The target was hemagglutinin from Pseudomonadota, possibly a single domain of it.

Target sequence: MKNSVQKSSQQYQGQSVYKATDDVGEYIKKGDQFYLDGQHKDHLEVFDKRGNFRAVLNLDGSLNEAKTKAAEGRKFK

Starting antibody Fv, numbered sequentially along each chain: VH: EVQLVESGGGLVQPGGSLKLSCAASGFTFSDYEMHWVRQASGKGLEWVGRIEDKANNYATAYAASMRGRLTISRDDSKNTAFLQMNSLKSDDTAMYYCVIAADGGVFQWGQGTLVTVSS VL: DIVMTQSPLSLSVTPGEPASISCRSSQSISFYEIIIYLEWYLQKPGQSPQPLIYLGSERASGVPDRFSGSGSGTDFTLKIIRVEAEDAGTYYCMQFYQFPLTFGQGTRLEIK

Structure prediction before any mutation:
């Protein structure tokens, strides 16, 4: 799993942004960007390489369906 | 600069009540969830509970040991969170801290306010 | 509840010598070994806890590089390369993977 991500120099809300170099679990695809939410530290936010929203994950990597639906259309950057 | 300042502690008799305040500044308070953590003298740290922000409907959670005796609330217009404690017991004597998941990757702590429950 | 167990509970170190503090969780507290939901604190006498290390290995702002955090799975370590007098106090680990948030029982570091 560590070989499937690269920590970037970019930060968001004081959290490092990770870039997937391979798929990570079910909801993070190669090229995706993700980070731990800094304001609550209770979920991960996932965007594709172009910054389009993909998913909100619980800390264990499972999909947070309610927050994912609420965040549809968000743009990172 | 992020600042959290607790107040409202003091001496109270067993069975009494206290309301603690946590005044926040230096950040957009309404976007952040707030936690309370306590520490009895010479002892470890114990999470007491939290209140989420408006976007998460101000949802609360409490430690099992404190359930039924606490209410956490907030007033975003005053940048203040509150901890209402009822039916206080001597083993509730502790320093009470407010804690926030602040920008910069860490949890930020206030200075604490001392609650002493003694007859 | 996730139990966090620290060892040693107390140590005394000569200035300039290294110190190592262990924290063990009763279950994994990470996302695929990528993000570790663990923070280290120093509480100096008479003060509130102050963050040292977040996400298992990242130094908080202003923390000297003599402090480092490492670990994976359920085993985590805080190291101080060369202890200084200002490092005296009690060190705590905390997990925020799930509620309730839980802390190690603390490690008291004394400077000889």
């Amino acid at each position: 799993m560590k070989n499937s991500v690269q920590k970037s120099s970019q930060q968001y809300q004081g959290q490092s942004v990770y870039k997937a170099t391979d798929d990570v679990g079910e909801y993070i695809k190669k090229g995706d960007q993700f980070y731990l939410d800094g304001q609550h530290k209770d979920h991960l936010e996932v965007f594709d390489k172009r910054g389009n929203f993909r998913a909100v994950l619980n800390l264990d990597g499972s999909l947070n369906e309610a927050k994912t639906k609420a965040a549809e259309g968000r743009k990172f950057k | 600069e992020v600042q959290l300042v607790e107040s409202g502690g003091g001496l109270v008799q067993p069975g009494g009540s206290l309301k603690l305040s946590c005044a926040a500044s230096g950040f957009t308070f309404s976007d952040y969830e707030m936690h309370w953590v306590r520490q009895a003298s010479g002892k470890g740290l114990e999470w007491v509970g939290r209140i989420e922000d408006k976007a998460n409907n101000y949802a609360t959670a409490y430690a099992a040991s404190m359930r039924g005796r606490l209410t956490i609330s907030r007033d975003d217009s005053k940048n203040t969170a509150f901890l209402q404690m009822n039916s206080l017991k001597s083993d509730d004597t502790a320093m009470y801290y407010c804690v926030i998941a602040a920008d910069g990757g860490v949890f930020q702590w206030g200075q604490g306010t001392l609650v002493t429950v003694s007859s | 509840d996730i139990v966090m167990t620290q060892s040693p509970l107390s140590l005394s170190v000569t200035p300039g010598e290294p110190a190592s503090i262990s924290c063990r969780s009763s279950q994994s507290i990470s996302f695929y070994e990528i993000i570790i939901y663990l923070e280290w604190y120093l509480q100096k006498p008479g003060q509130s806890p102050q963050p040292l290390i977040y996400l298992g290995s990242e130094r908080a702002s202003g923390v000297p590089d003599r402090f480092s955090g490492s670990g994976s799975g359920t085993d985590f370590t805080l190291k101080i390369i060369r202890v200084e007098a200002e490092d005296a106090g009690t060190y705590y680990c905390m997990q925020f993977y799930q509620f309730p948030l839980t802390f190690g029982q603390g490690t008291r570091l004394e400077i000889k």

All structures and effects on binding described here were computed, not measured.

## Candidate 1

The first candidate combined VH Asp31→Lys with VL Glu33→Asp. VH Asp31 had grazed target Gln39 and His40, and VL Glu33 target Lys2. The modelled interaction got stronger, making this the reference. VH Lys31 remained peripheral, whereas VL Asp33 packed against target Met1 and Lys2 and hydrogen-bonded to their backbone. The shorter acid may have fitted better, although neither change was isolated.

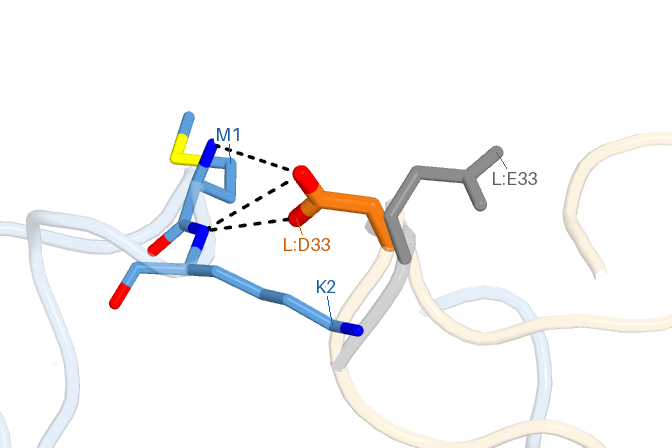
VL Glu33→Asp beside target Met1 and Lys2, with the old side chain gray, the new orange and target residues blue. In every panel, a dashed line is a polar contact in that particular model; the description keeps to bonds found in a majority of the models.

## Candidate 2

VH Gly105→Ser accompanied VL Tyr37→Phe. The glycine backbone had hydrogen-bonded to target Lys41, while the tyrosine lay against target Leu59 and bonded to its backbone. This pair outperformed the reference in silico and replaced it. VH Ser105 kept the backbone bond, and VL Phe37 gave up its hydrogen bond but contacted target Leu36 as well as Leu59. A nonpolar ring plausibly suited these leucines, though the serine may have contributed.

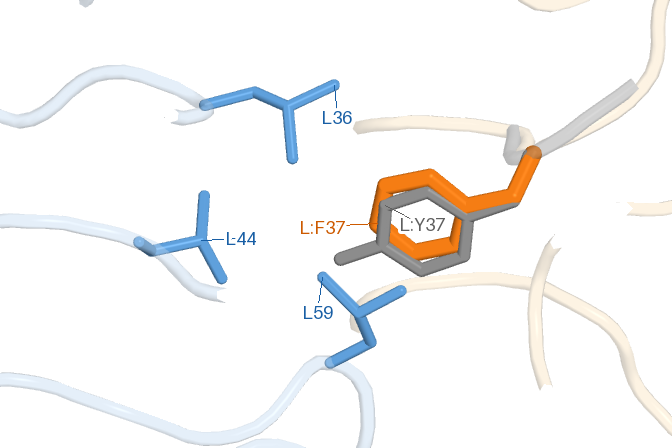
VL Tyr37→Phe with target Leu36, Leu44 and Leu59.

## Candidate 3

Next came VH Gly104→Ser and VL Phe31→Leu. The glycine had made backbone hydrogen bonds to target Gln15 and Lys41; the phenylalanine had nestled among target Ile28, Phe34, Leu44, Leu57 and Gly61. The candidate was expected to be a much weaker binder. VH Ser104 preserved both bonds, but VL Leu31 reached only target Asp60 and Gly61. Leucine was probably too small for the hydrophobic patch, even with VL Tyr32 taking over some contacts.

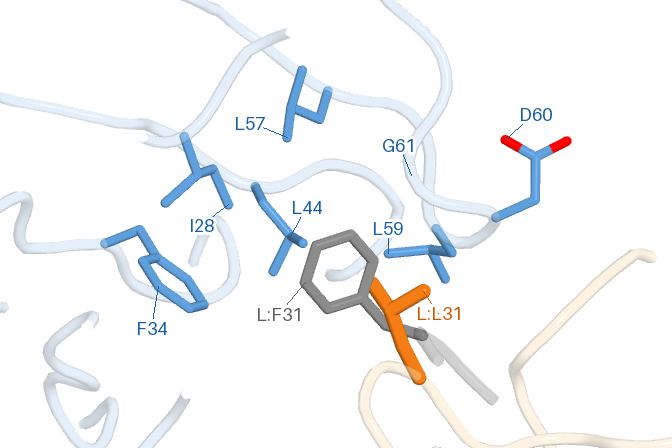
VL Phe31→Leu with target Ile28, Phe34, Leu44, Leu57 and Gly61.

## Candidate 4

VL Ile34→Leu altered a residue resting on target Met1, Val5 and Tyr18. The modelled interaction weakened. Leucine retained only Val5, and neighbouring VL Asp33 stopped packing against target Lys2. Since the two side chains are isomers, the position of the branch probably mattered.

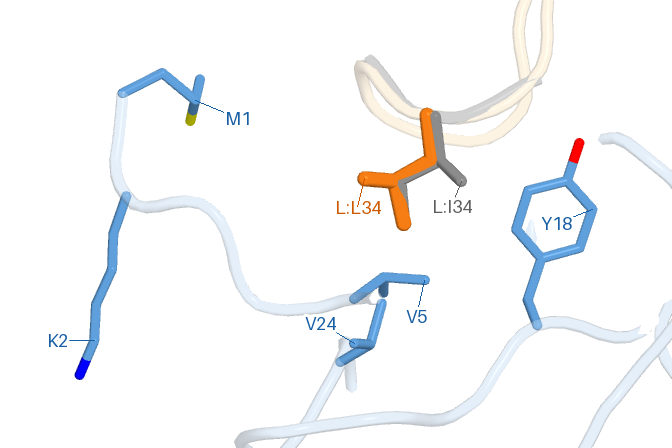
VL Ile34→Leu with target Met1, Val5 and Tyr18.

## Candidate 5

VH Glu33→Thr was paired with VH Ser105→Asp. The glutamate had touched target His40, close to the like-charged Asp42, and the serine backbone had bonded to target Lys41. In silico performance was essentially unchanged, so the reference stayed. VH Thr33 hydrogen-bonded to His40 and, backbone to backbone, to target Gln39. VH Asp105 kept the Lys41 bond, while VH Asp53 lost one to His40. Gains and losses may have cancelled.

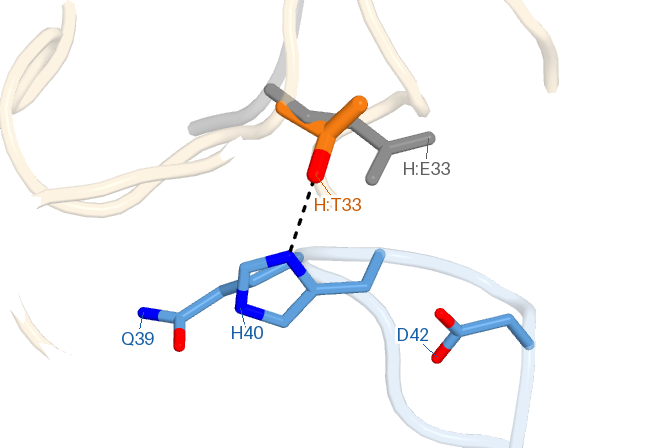
VH Glu33→Thr with target Gln39, His40 and Asp42.

## Candidate 6

This candidate carried VH Lys31→Arg and VL Asp33→Asn. The lysine had skirted target Gln39 and His40; the aspartate had engaged target Met1 and Lys2. It underperformed severely in silico. VH Arg31 stayed marginal, VL Asn33 made no stable contact, and VL Ile34 lost Met1. Removing a negative charge beside Lys2 was a plausible cause, although the arginine could not be excluded.

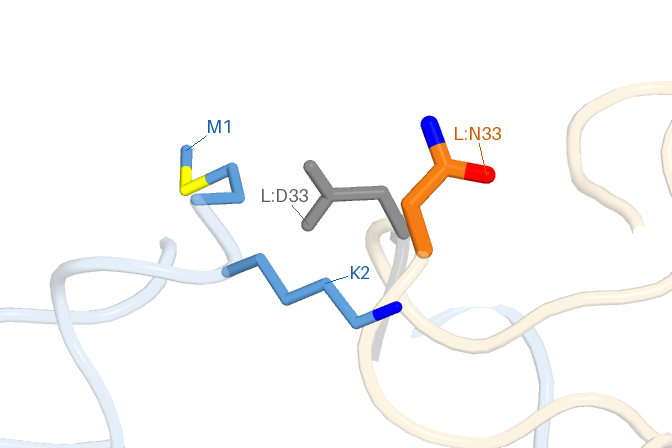
VL Asp33→Asn with target Met1 and Lys2.

## Candidate 7

VH Glu33→Ser alone replaced the acid lying against target His40 and near Asp42. Expected to be a stronger binder, this design became the reference. Like threonine, serine bonded to His40 and the backbone of target Gln39, while VH Asp53 lost its His40 hydrogen bond. The gain probably came from relieving charge repulsion and adding these bonds, which suggested that VH Asp105 might have masked a similar benefit in candidate 5.

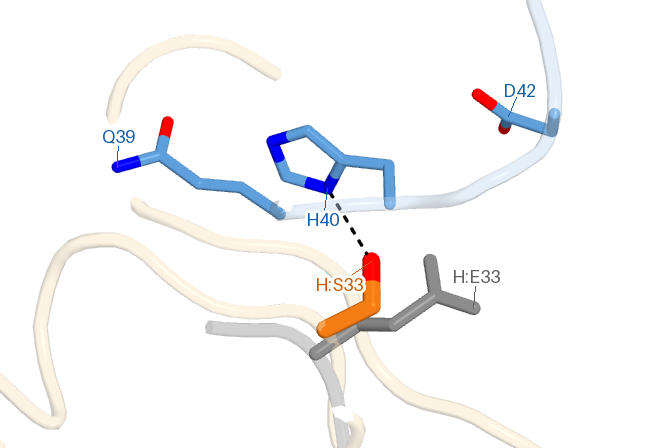
VH Glu33→Ser with target Gln39, His40 and Asp42.

## Candidate 8

VH Ser33→Thr and VL Asp33→Glu changed the residues bonded to target Gln39 and His40 and to target Lys2, respectively. The modelled interaction held about level, and neither was retained. Threonine reproduced the serine's bonds. Glutamate only brushed Lys2, while VL Tyr32 and Ile34 gained contacts nearby. Unless the changes offset each other, charge at VL position 33 may have mattered more than the aspartate's particular contacts.

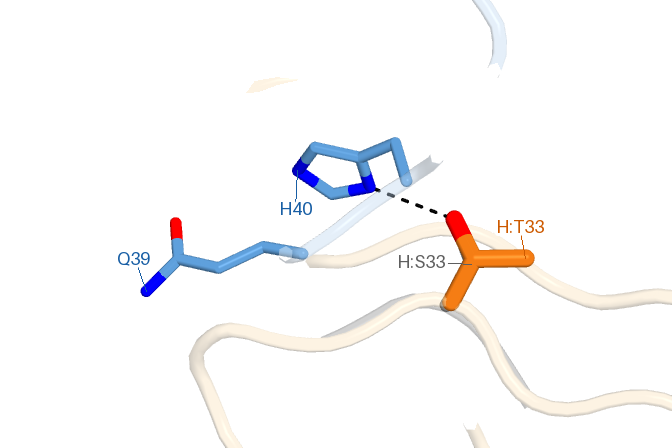
VH Ser33→Thr with target Gln39 and His40.

## Candidate 9

VL Ile35→His replaced a side chain in contact with target Tyr18. The result underperformed the reference in silico. Histidine still met Tyr18, but VL Phe31 lost target Val24. A polar ring was perhaps ill suited to these largely hydrophobic surroundings.

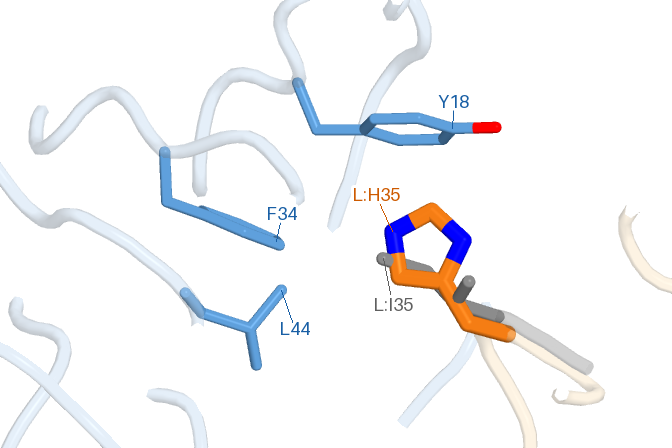
VL Ile35→His with target Tyr18, Phe34 and Leu44.

## Candidate 10

VL Phe37→His was combined with VL Leu55→Ile. The phenylalanine had covered target Leu36 and Leu59, and the leucine had lightly touched target Gln15 and Leu36. The modelled interaction became far weaker. VL His37 kept only Leu59, VL Ile55 remained peripheral, and VH Ser33 lost both hydrogen bonds. Placing a polar ring among leucines was the likelier, though unisolated, cause.

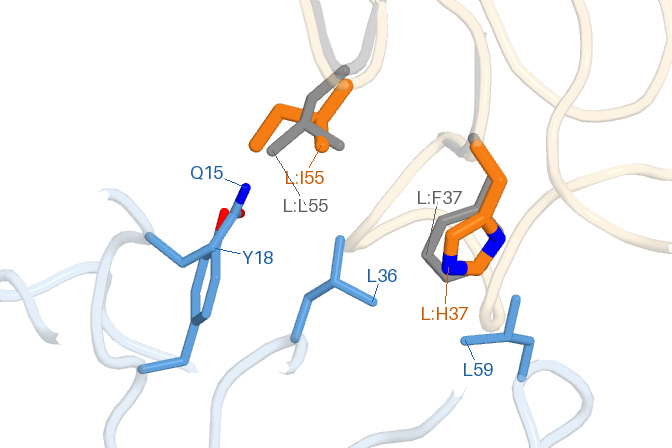
VL Phe37→His and Leu55→Ile with target Gln15, Tyr18, Leu36 and Leu59.

## Candidate 11

VH Asp53→Lys and VH Gly104→Asn affected a contact with target His40 and a backbone bond to target Gln15, respectively. A much weaker binder was expected. VH Lys53 still touched His40, but VH Asn104 lost the bond and merely grazed target Gln13 and Gly14, and VL Phe96 left target Leu36. Either a displaced loop or the charge reversal could have been responsible.

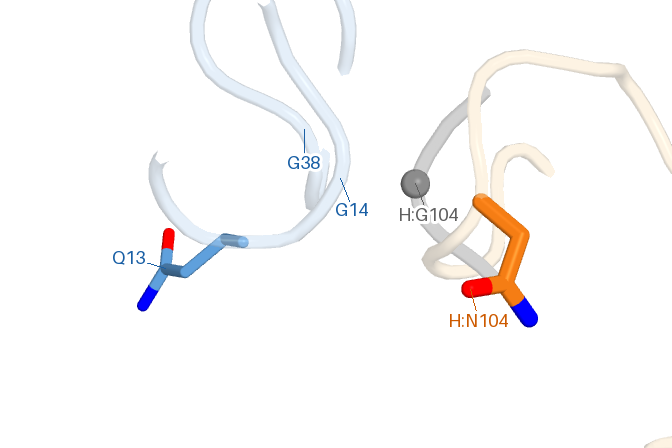
VH Gly104→Asn with target Gln13, Gly14 and Gly38.

## Candidate 12

VL Ile35→Met returned to the residue facing target Tyr18. The candidate performed much like the reference in silico and was not adopted. Methionine additionally reached target Phe34 and Leu44. Its nonpolar character apparently suited the site, but the wider contact brought no evident gain.

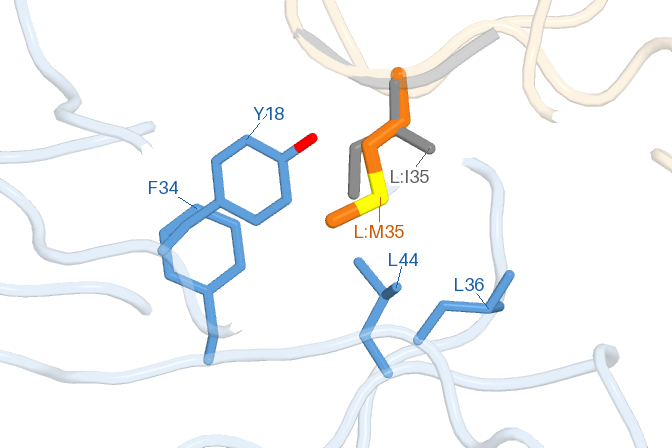
VL Ile35→Met with target Tyr18, Phe34 and Leu44.

## Candidate 13

VH Ala101→Glu enlarged a residue lying against target Lys41. The modelled interaction weakened sharply. Glutamate packed against target His40 rather than pairing with the lysine, VH Ser33 lost both hydrogen bonds, and VH Ser105 lost its Lys41 bond. New bonds from VH Asp53 and Ser105 did not compensate, suggesting too little room for a long, charged side chain.

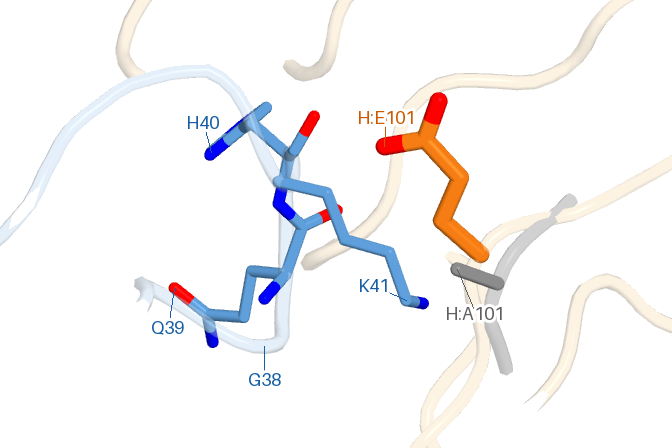
VH Ala101→Glu with target Gln39, His40 and Lys41.

## Candidate 14

VL Tyr97→Phe removed the hydroxyl from a ring resting on target Leu59 and Asp60. Expected binding was about the same, and the reference stood. Both contacts persisted, implying that the hydroxyl contributed little.

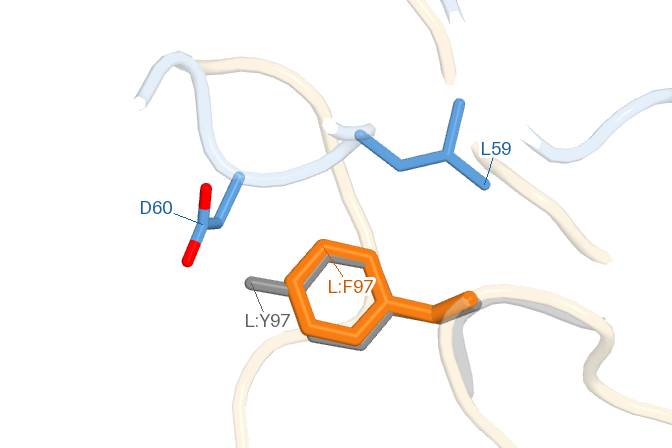
VL Tyr97→Phe with target Leu59 and Asp60.

## Candidate 15

VH Tyr32→Asn and VL Ile35→Pro replaced residues touching target Gln39 and Tyr18, respectively. The pair underperformed by a wide margin in silico. Asparagine kept Gln39, but proline made no lasting contact. VL Phe31 also lost target Val24 and Leu57, and VH Ser33 its bond to target His40. Proline may have distorted the light-chain loop, although losing the tyrosine ring could also have hurt.

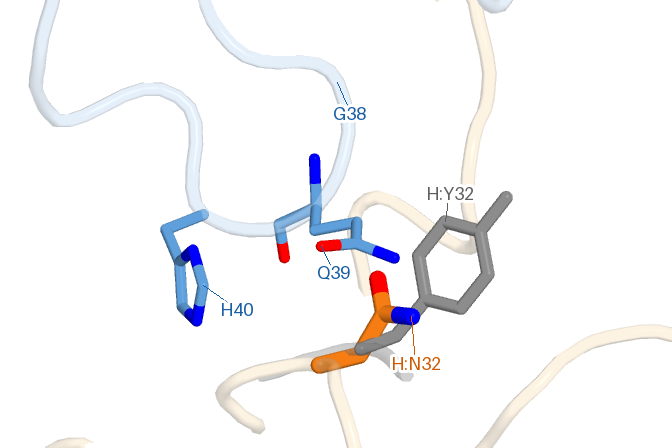
VH Tyr32→Asn with target Gly38, Gln39 and His40.

## Candidate 16

VL Leu55→Arg changed a residue in glancing contact with target Gln15 and Leu36. This candidate was expected to be a weaker binder. Arginine hydrogen-bonded to target Gln15 and Ser16 but approached target Lys7, where repulsion probably outweighed the new bonds.

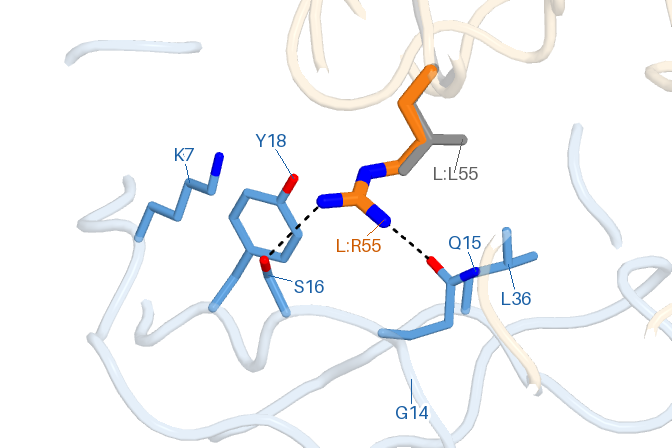
VL Leu55→Arg with target Lys7, Gln15, Ser16 and Leu36.

## The resulting design

Candidate 7 was the best overall, carrying VH Asp31→Lys, Glu33→Ser and Gly105→Ser with VL Glu33→Asp and Tyr37→Phe. It far outperformed the starting antibody in silico, and its interface was predicted with confidence.

Final sequence: VH: EVQLVESGGGLVQPGGSLKLSCAASGFTFSKYSMHWVRQASGKGLEWVGRIEDKANNYATAYAASMRGRLTISRDDSKNTAFLQMNSLKSDDTAMYYCVIAADGSVFQWGQGTLVTVSS VL: DIVMTQSPLSLSVTPGEPASISCRSSQSISFYDIIIFLEWYLQKPGQSPQPLIYLGSERASGVPDRFSGSGSGTDFTLKIIRVEAEDAGTYYCMQFYQFPLTFGQGTRLEIK

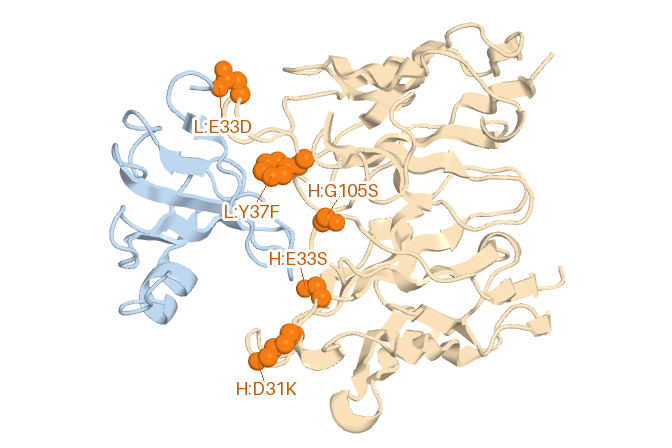
The final complex, with the target pale blue, the binder pale orange and side chains differing from the start as orange spheres.

## What the predictions favored

On the target's hydrophobic surface, the predictions favored a large aromatic at VL 31, isoleucine at VL 34, isoleucine or methionine at VL 35, phenylalanine at VL 37, and tyrosine or phenylalanine at VL 97. An acid appeared preferable at VL 33, beside target Lys2. VL Glu39 and Glu58 formed salt bridges with target Lys41 and Lys7, but were never varied.

Around target Gln39, His40 and Lys41, the predictions favored small residues: serine or probably threonine at VH 33, alanine at VH 101, and the Gly104–Ser105 pair in VH, whose backbone bonded to target Gln15 and Lys41.

They argued against like charges near target Asp42 or Lys7, a long acid at VH 101, and histidine at VL 35. Less certainly, because these changes came in pairs, they also disfavored leucine at VL 31, proline at VL 35, histidine at VL 37 and asparagine at VH 104.